User: The target is glucose 1-dehydrogenase from the TACK group.

Target sequence: MKLEDKVALVTGAGIGIGKAIALELAKKGADVAVNYLKSEKGALEVVNEIKKSGRDAFAIRADVTDETQVKNMIQETVGKLGRLDILVNNAGVIERTPLEDIKIEEWDRVMDINLRGPFLCTLYAGRHMIENGGGNIVNISSIAALNPDIYMGAYSVSKAALNMFSEVTAVEWAGYNIRVNSVCPGPVETDMIKKAFNTPELLEARLKAIPNHRMSQPEDIAKVVSFLASDDASNITGEHIIVDGASSRSMYFLINQLSK

Starting minibinder sequence: GRDEWVNALASVDPAKAFSAMAQFALKKGTPEALIVLHYVGDMADDYDGDEDADDDAPKKVVRKIMKELQKVLTDDELDALAAAVQ

Modelled complex:
């Protein structure tokens, strides 16, 4: 298996994309620390599924914005699973507020979770990796880092900063056998989307705006993460991999579809 | 009036609210309404993961979309939308 004998920590892994990433890394042979803050039930289900597949896993509650909790989480991962080879910074939040109406607390929360959290996790995981022969870090960013959307100012800024942070750490840590990349998802089909766009007419209207007529699944993101974490990506570092069916490349495609 | 429409949509299951807002935007079919339809799809995609597993997060998104939809639907259409989710 491509990730056999590797140990991964995935933040925000109890739900959504983070859950899919944790399951995919285990499918490829990794043992996984499943971080959560609020989704305990989801995190325990992920752990149970990984253990049923023959890999080891445990769930750990930690707020990624709290330096002490992050430090303890890295220590627990190494203590329980023996090492730490792969960090996936996935925990994050989206707030949609017109920029002129945004409250400072809302701005600070987004920056704290989406940027400071990955920084703290990367700092402590990275120090371990430097001392132990290397590792791989994958930051879950967004196409919003590259193409801002209305009312997502704090989110877009935080993800653009995360992309630059990925580049900085990739350059500085290359000599330590550490690769750092980001993944920039576009729209991902969640259960909410399936329920909301539940007629042929609504589904057609939604897919018509997407160049390849397909929503990303959480697994589409997870597979790219596992590739980046593997030796198949051995000379890929400092990159930002867009996974969005070309949605972010095609503003004029969307405009043309809406005009028909 | 206008707060009543927003509150009606925010008081029901978010998936039902998103679906109804999308249906009425699609039916309206003007370029402005179709931009709101795209917005519904994007914001329903943006449901926060673990860090914001708050029961109220989707309802806040519904409120924001309704404020945009009020700019593109008539009062009669908004009444029909509110009735459709009850």

Model: All structures and binding outcomes here are computed predictions, with no experiments behind them.

User: How does D48Q compare in affinity with the starting design, our first reference?

Model: It closely matches the reference in predicted affinity. The binder's D48, in helix 3, has no steady partner, while Q48 rests against target T190 and M192. The added contact brings no clear benefit, so D48 stays.

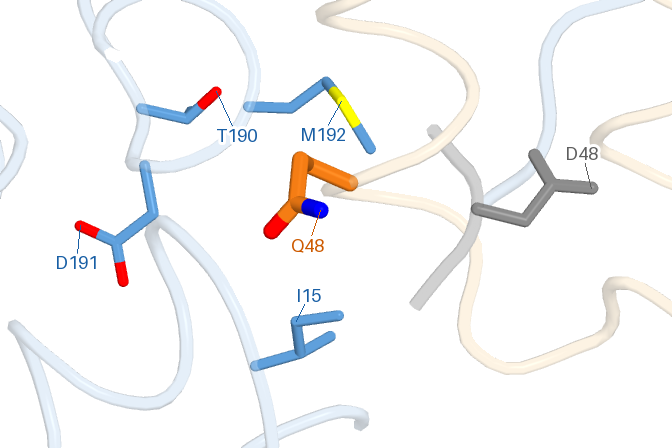
D48Q near target T190 and M192, with the old side chain gray, the new one orange and target residues blue. Dashes in these pictures mark polar contacts in a single prediction; only those that persist from model to model count as bonds in the text.

User: What does E68Q do to binding strength?

Model: Predicted strength is essentially unaffected. In binder helix 4, E68 lies against target Y151 and hydrogen-bonds to it, whereas Q68 only grazes Y151 and P98. That bond appears dispensable, but the reference is unchanged.

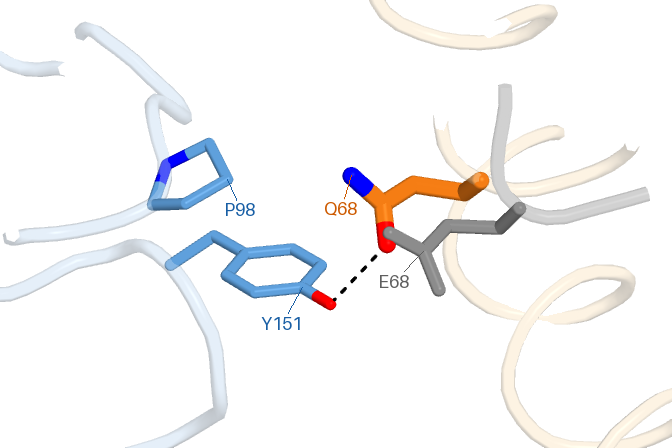
E68Q beside target P98 and Y151.

User: Is Q23L bad news for binding?

Model: It is predicted to be neither good nor bad. Q23, in binder helix 2, leans on target L202. Leucine is more hydrophobic, yet it merely brushes target E201 and L202. Q23 stays.

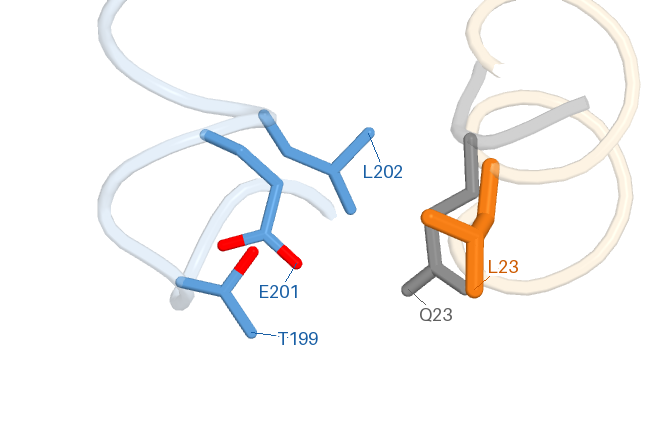
Q23L with target T199, E201 and L202.

User: Does the D50M design lose or gain affinity?

Model: Neither, by the prediction. The binder's loop residue D50 contacts target G12, while M50 only skims target I15 and I94. The reference stands.

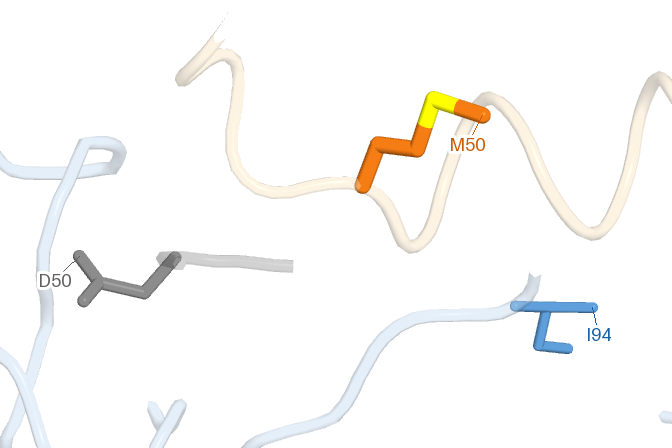
D50M near target I94, with the old binder overlaid on the new pose.

User: How does D50W compare with the reference?

Model: Its modelled affinity is about the same. The contact with target G12 goes, and the large ring hardly reaches target I94, so it probably buries little surface. It is not kept.

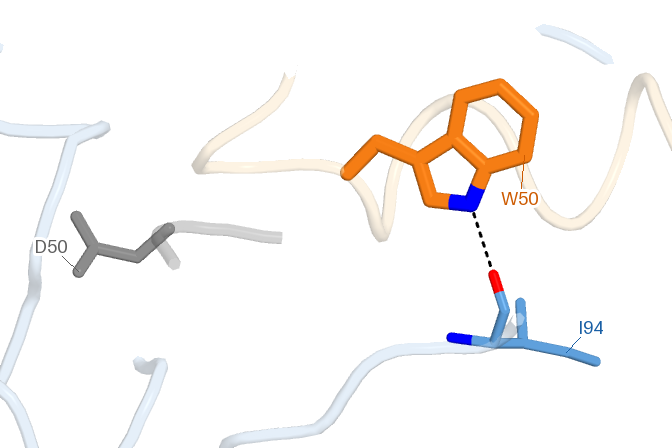
D50W near target I94, with the old binder overlaid on the new pose.

User: Identify the impact of the binder mutation L37F.

Model: Predicted binding strength increases. Leucine at this helix 3 position meets only target F197, while phenylalanine also reaches A205 and R206. The neighboring binder residue H38 gains contact with R206, including a backbone hydrogen bond, although binder D45 loses its salt bridge to that arginine. The aromatic ring probably fills this patch more fully. This design becomes the reference.

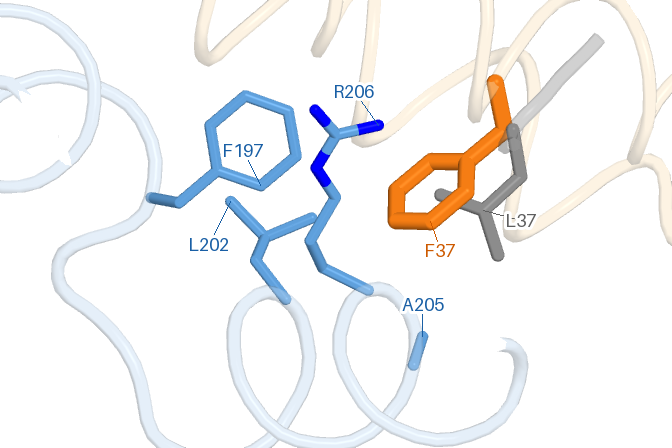
L37F among target F197, L202, A205 and R206.

User: Is E51Q bad news?

Model: No, predicted binding hardly changes. In the binder loop, E51 touches target I15 and Y36 and hydrogen-bonds to the backbone of target L37 and K38. Q51 instead sits against target L37 and I113, with its backbone bonded to target R109. The trade looks even, and E51 stays.

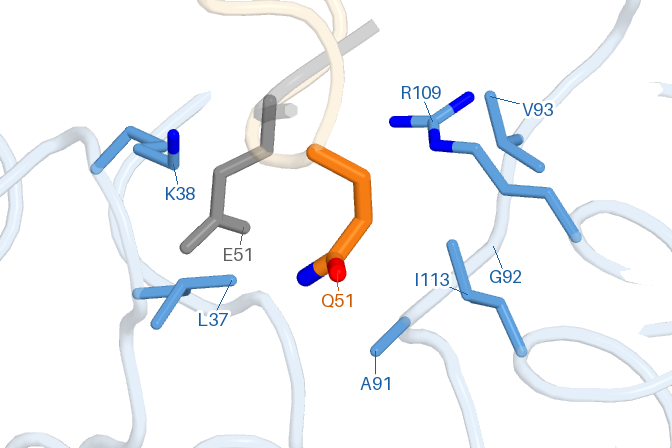
E51Q with target residues including L37, K38, R109 and I113.

User: Does D45E lose or gain affinity relative to the reference?

Model: It gains predicted affinity. D45, in binder helix 3, hydrogen-bonds to target T190 and touches I193. E45 lies along target P187, V188 and I193, hydrogen-bonds to the V188 backbone and forms a salt bridge with R206. The extra methylene seems to put the carboxylate within reach of both polar partners. L37F/D45E is now the reference.

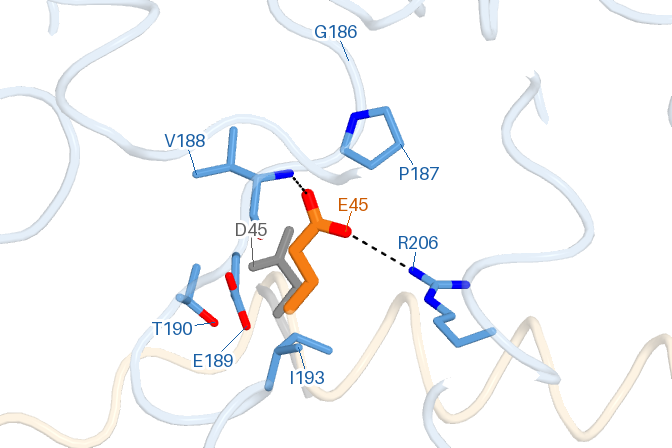
D45E with target residues including P187, V188, T190, I193 and R206.

User: How does D50M compare with this reference?

Model: It is predicted to outperform it. D50 grazes target I15, and M50 makes only glancing contact with target V93, I94 and E95, which hardly explains the gain. Nearby, however, binder G49 forms a backbone-to-backbone hydrogen bond with target I94, and binder E51 gains packing and a salt bridge with target R109. The loop may settle better, and since D50M is neutral in the starting design, its benefit appears to depend on the other mutations. L37F/D45E/D50M becomes the reference.

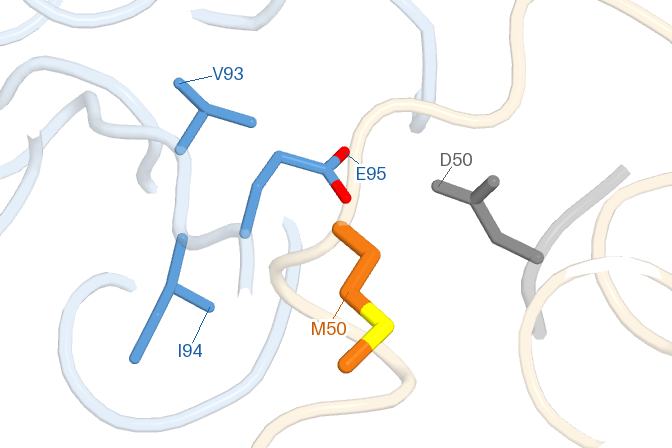
D50M near target V93, I94 and E95, with the old binder overlaid on the new pose.

User: What is the impact of D46P?

Model: Predicted binding strength drops sharply. D46, in binder helix 3, rests on target I94 and forms a salt bridge with R96. Proline loses both and touches target T190 instead. The binder's pose shifts, and its E45 loses the salt bridge to target R206. Proline has neither a charge nor a backbone amide hydrogen, so the lost pairing and a distorted helix may both contribute. D46 stays.

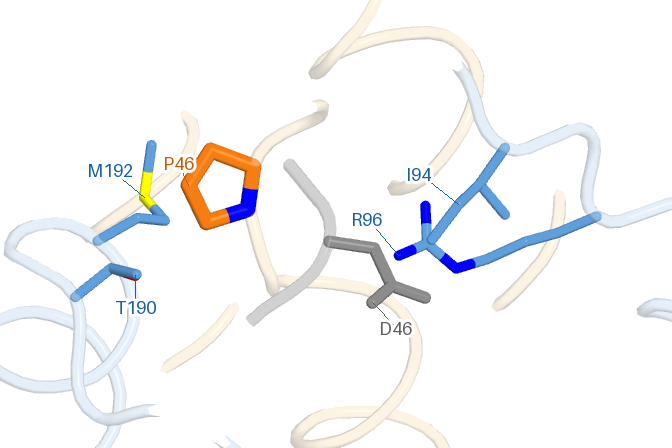
D46P with target I94, R96, T190 and M192.

User: Is F37L bad news for binding?

Model: Yes, predicted binding is far worse. The binder's F37 spans target F197, L202, A205 and R206, while leucine retains only F197. Binder L26 also loses target A205, and binder G49 loses its bond to target I94. Together with the L37F result, this suggests that the ring anchors the interface. F37 stays.

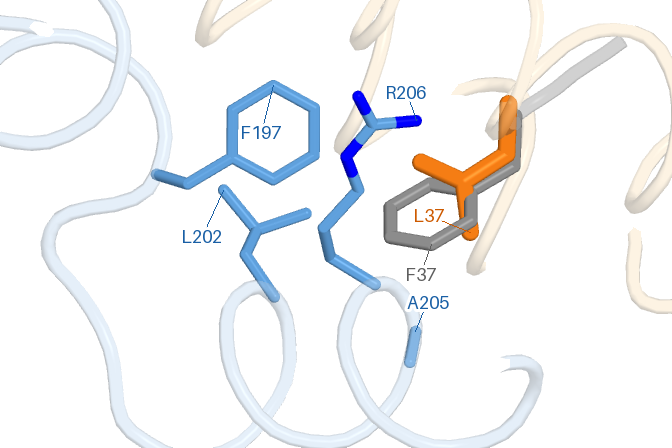
F37L among target F197, L202, A205 and R206.

User: Does H38Q lose or gain affinity?

Model: Neither a gain nor a loss is predicted. In binder helix 3, both residues contact target R206 and bond to it through their backbone. Q38 adds hydrogen bonds to R206 and the backbone of target A205, but these may only replace bonds to water. H38 stays.

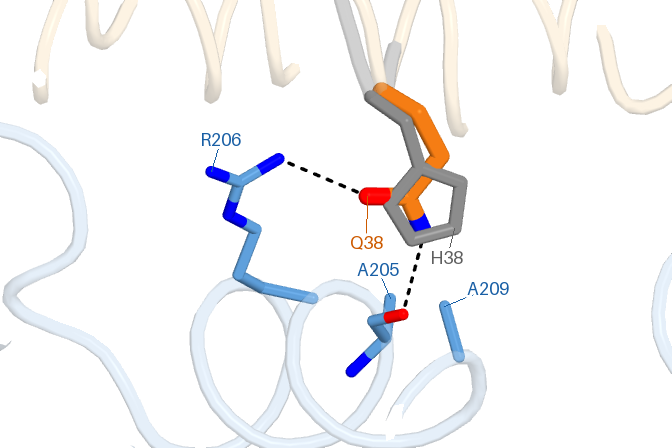
H38Q beside target A205, R206 and A209.

User: How does E45L compare with the reference?

Model: It falls short in predicted affinity. Leucine keeps the contact with target P187 but loses those with V188 and I193, along with the V188 hydrogen bond and the R206 salt bridge. Since aspartate also trails glutamate, this binder position seems to need both charge and reach. E45 stays.

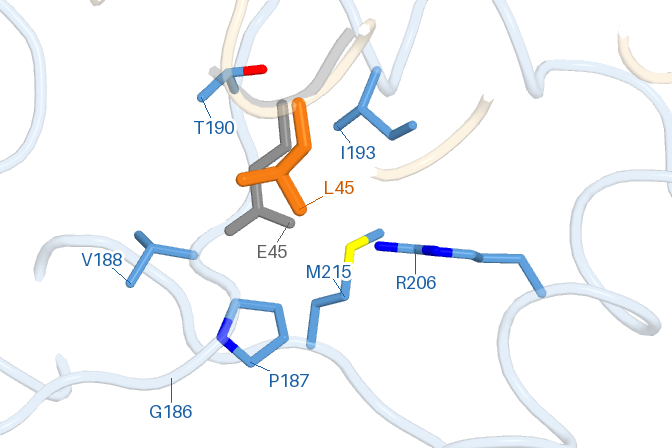
E45L with target residues including P187, V188, I193 and R206.

User: Identify the impact of D52N.

Model: Computed binding strength is about the same. Both residues at this binder loop position only brush target K38, so the charge probably matters little. D52 stays.

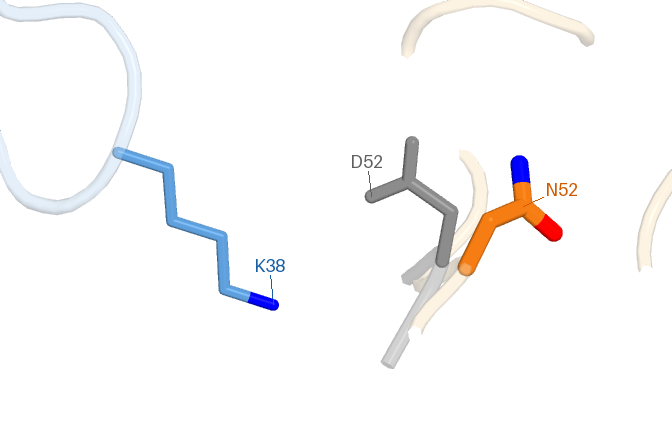
D52N near target K38.

User: Which design is best overall?

Model: L37F/D45E/D50M, which is predicted to bind far better than the start and has a confidently modelled interface.

Its sequence: GRDEWVNALASVDPAKAFSAMAQFALKKGTPEALIVFHYVGDMAEDYDGMEDADDDAPKKVVRKIMKELQKVLTDDELDALAAAVQ

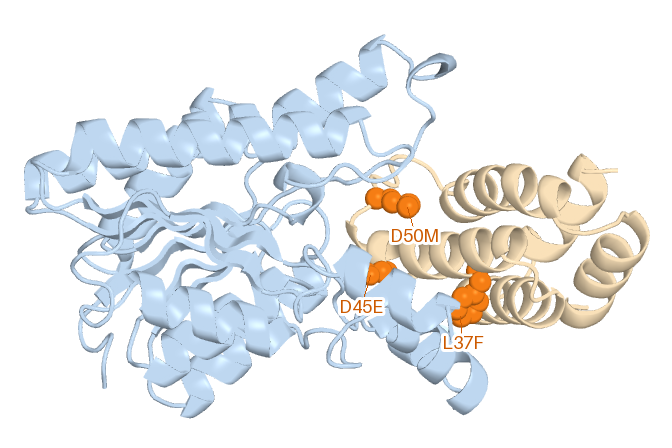
The final complex, with the target pale blue, the binder pale orange and the L37F/D45E/D50M side chains as orange spheres.

User: What does this target want from a binder?

Model: The predictions favor an interface built around binder helix 3. Position 37 does better with an aromatic ring covering target F197, L202, A205 and R206. Position 45 favors glutamate, long enough to reach the target's V188 backbone and R206, and aspartate at 46 pairs with target R96. With F37 and E45 present, methionine at 50 also helps, perhaps by letting the loop engage target I94 and R109.

Binder helix 2 adds mostly nonpolar contacts, with F18, A22 and L26 meeting target M192, F197 and L202, while K64 in helix 4 bonds to target E95, R96 and T97. No design tests these positions.

The predictions disfavor leucine at 37, a shorter acid or leucine at 45, and proline at 46. The substitutions tried at binder positions 23, 38, 48, 51, 52 and 68 make little difference, even when they add contacts.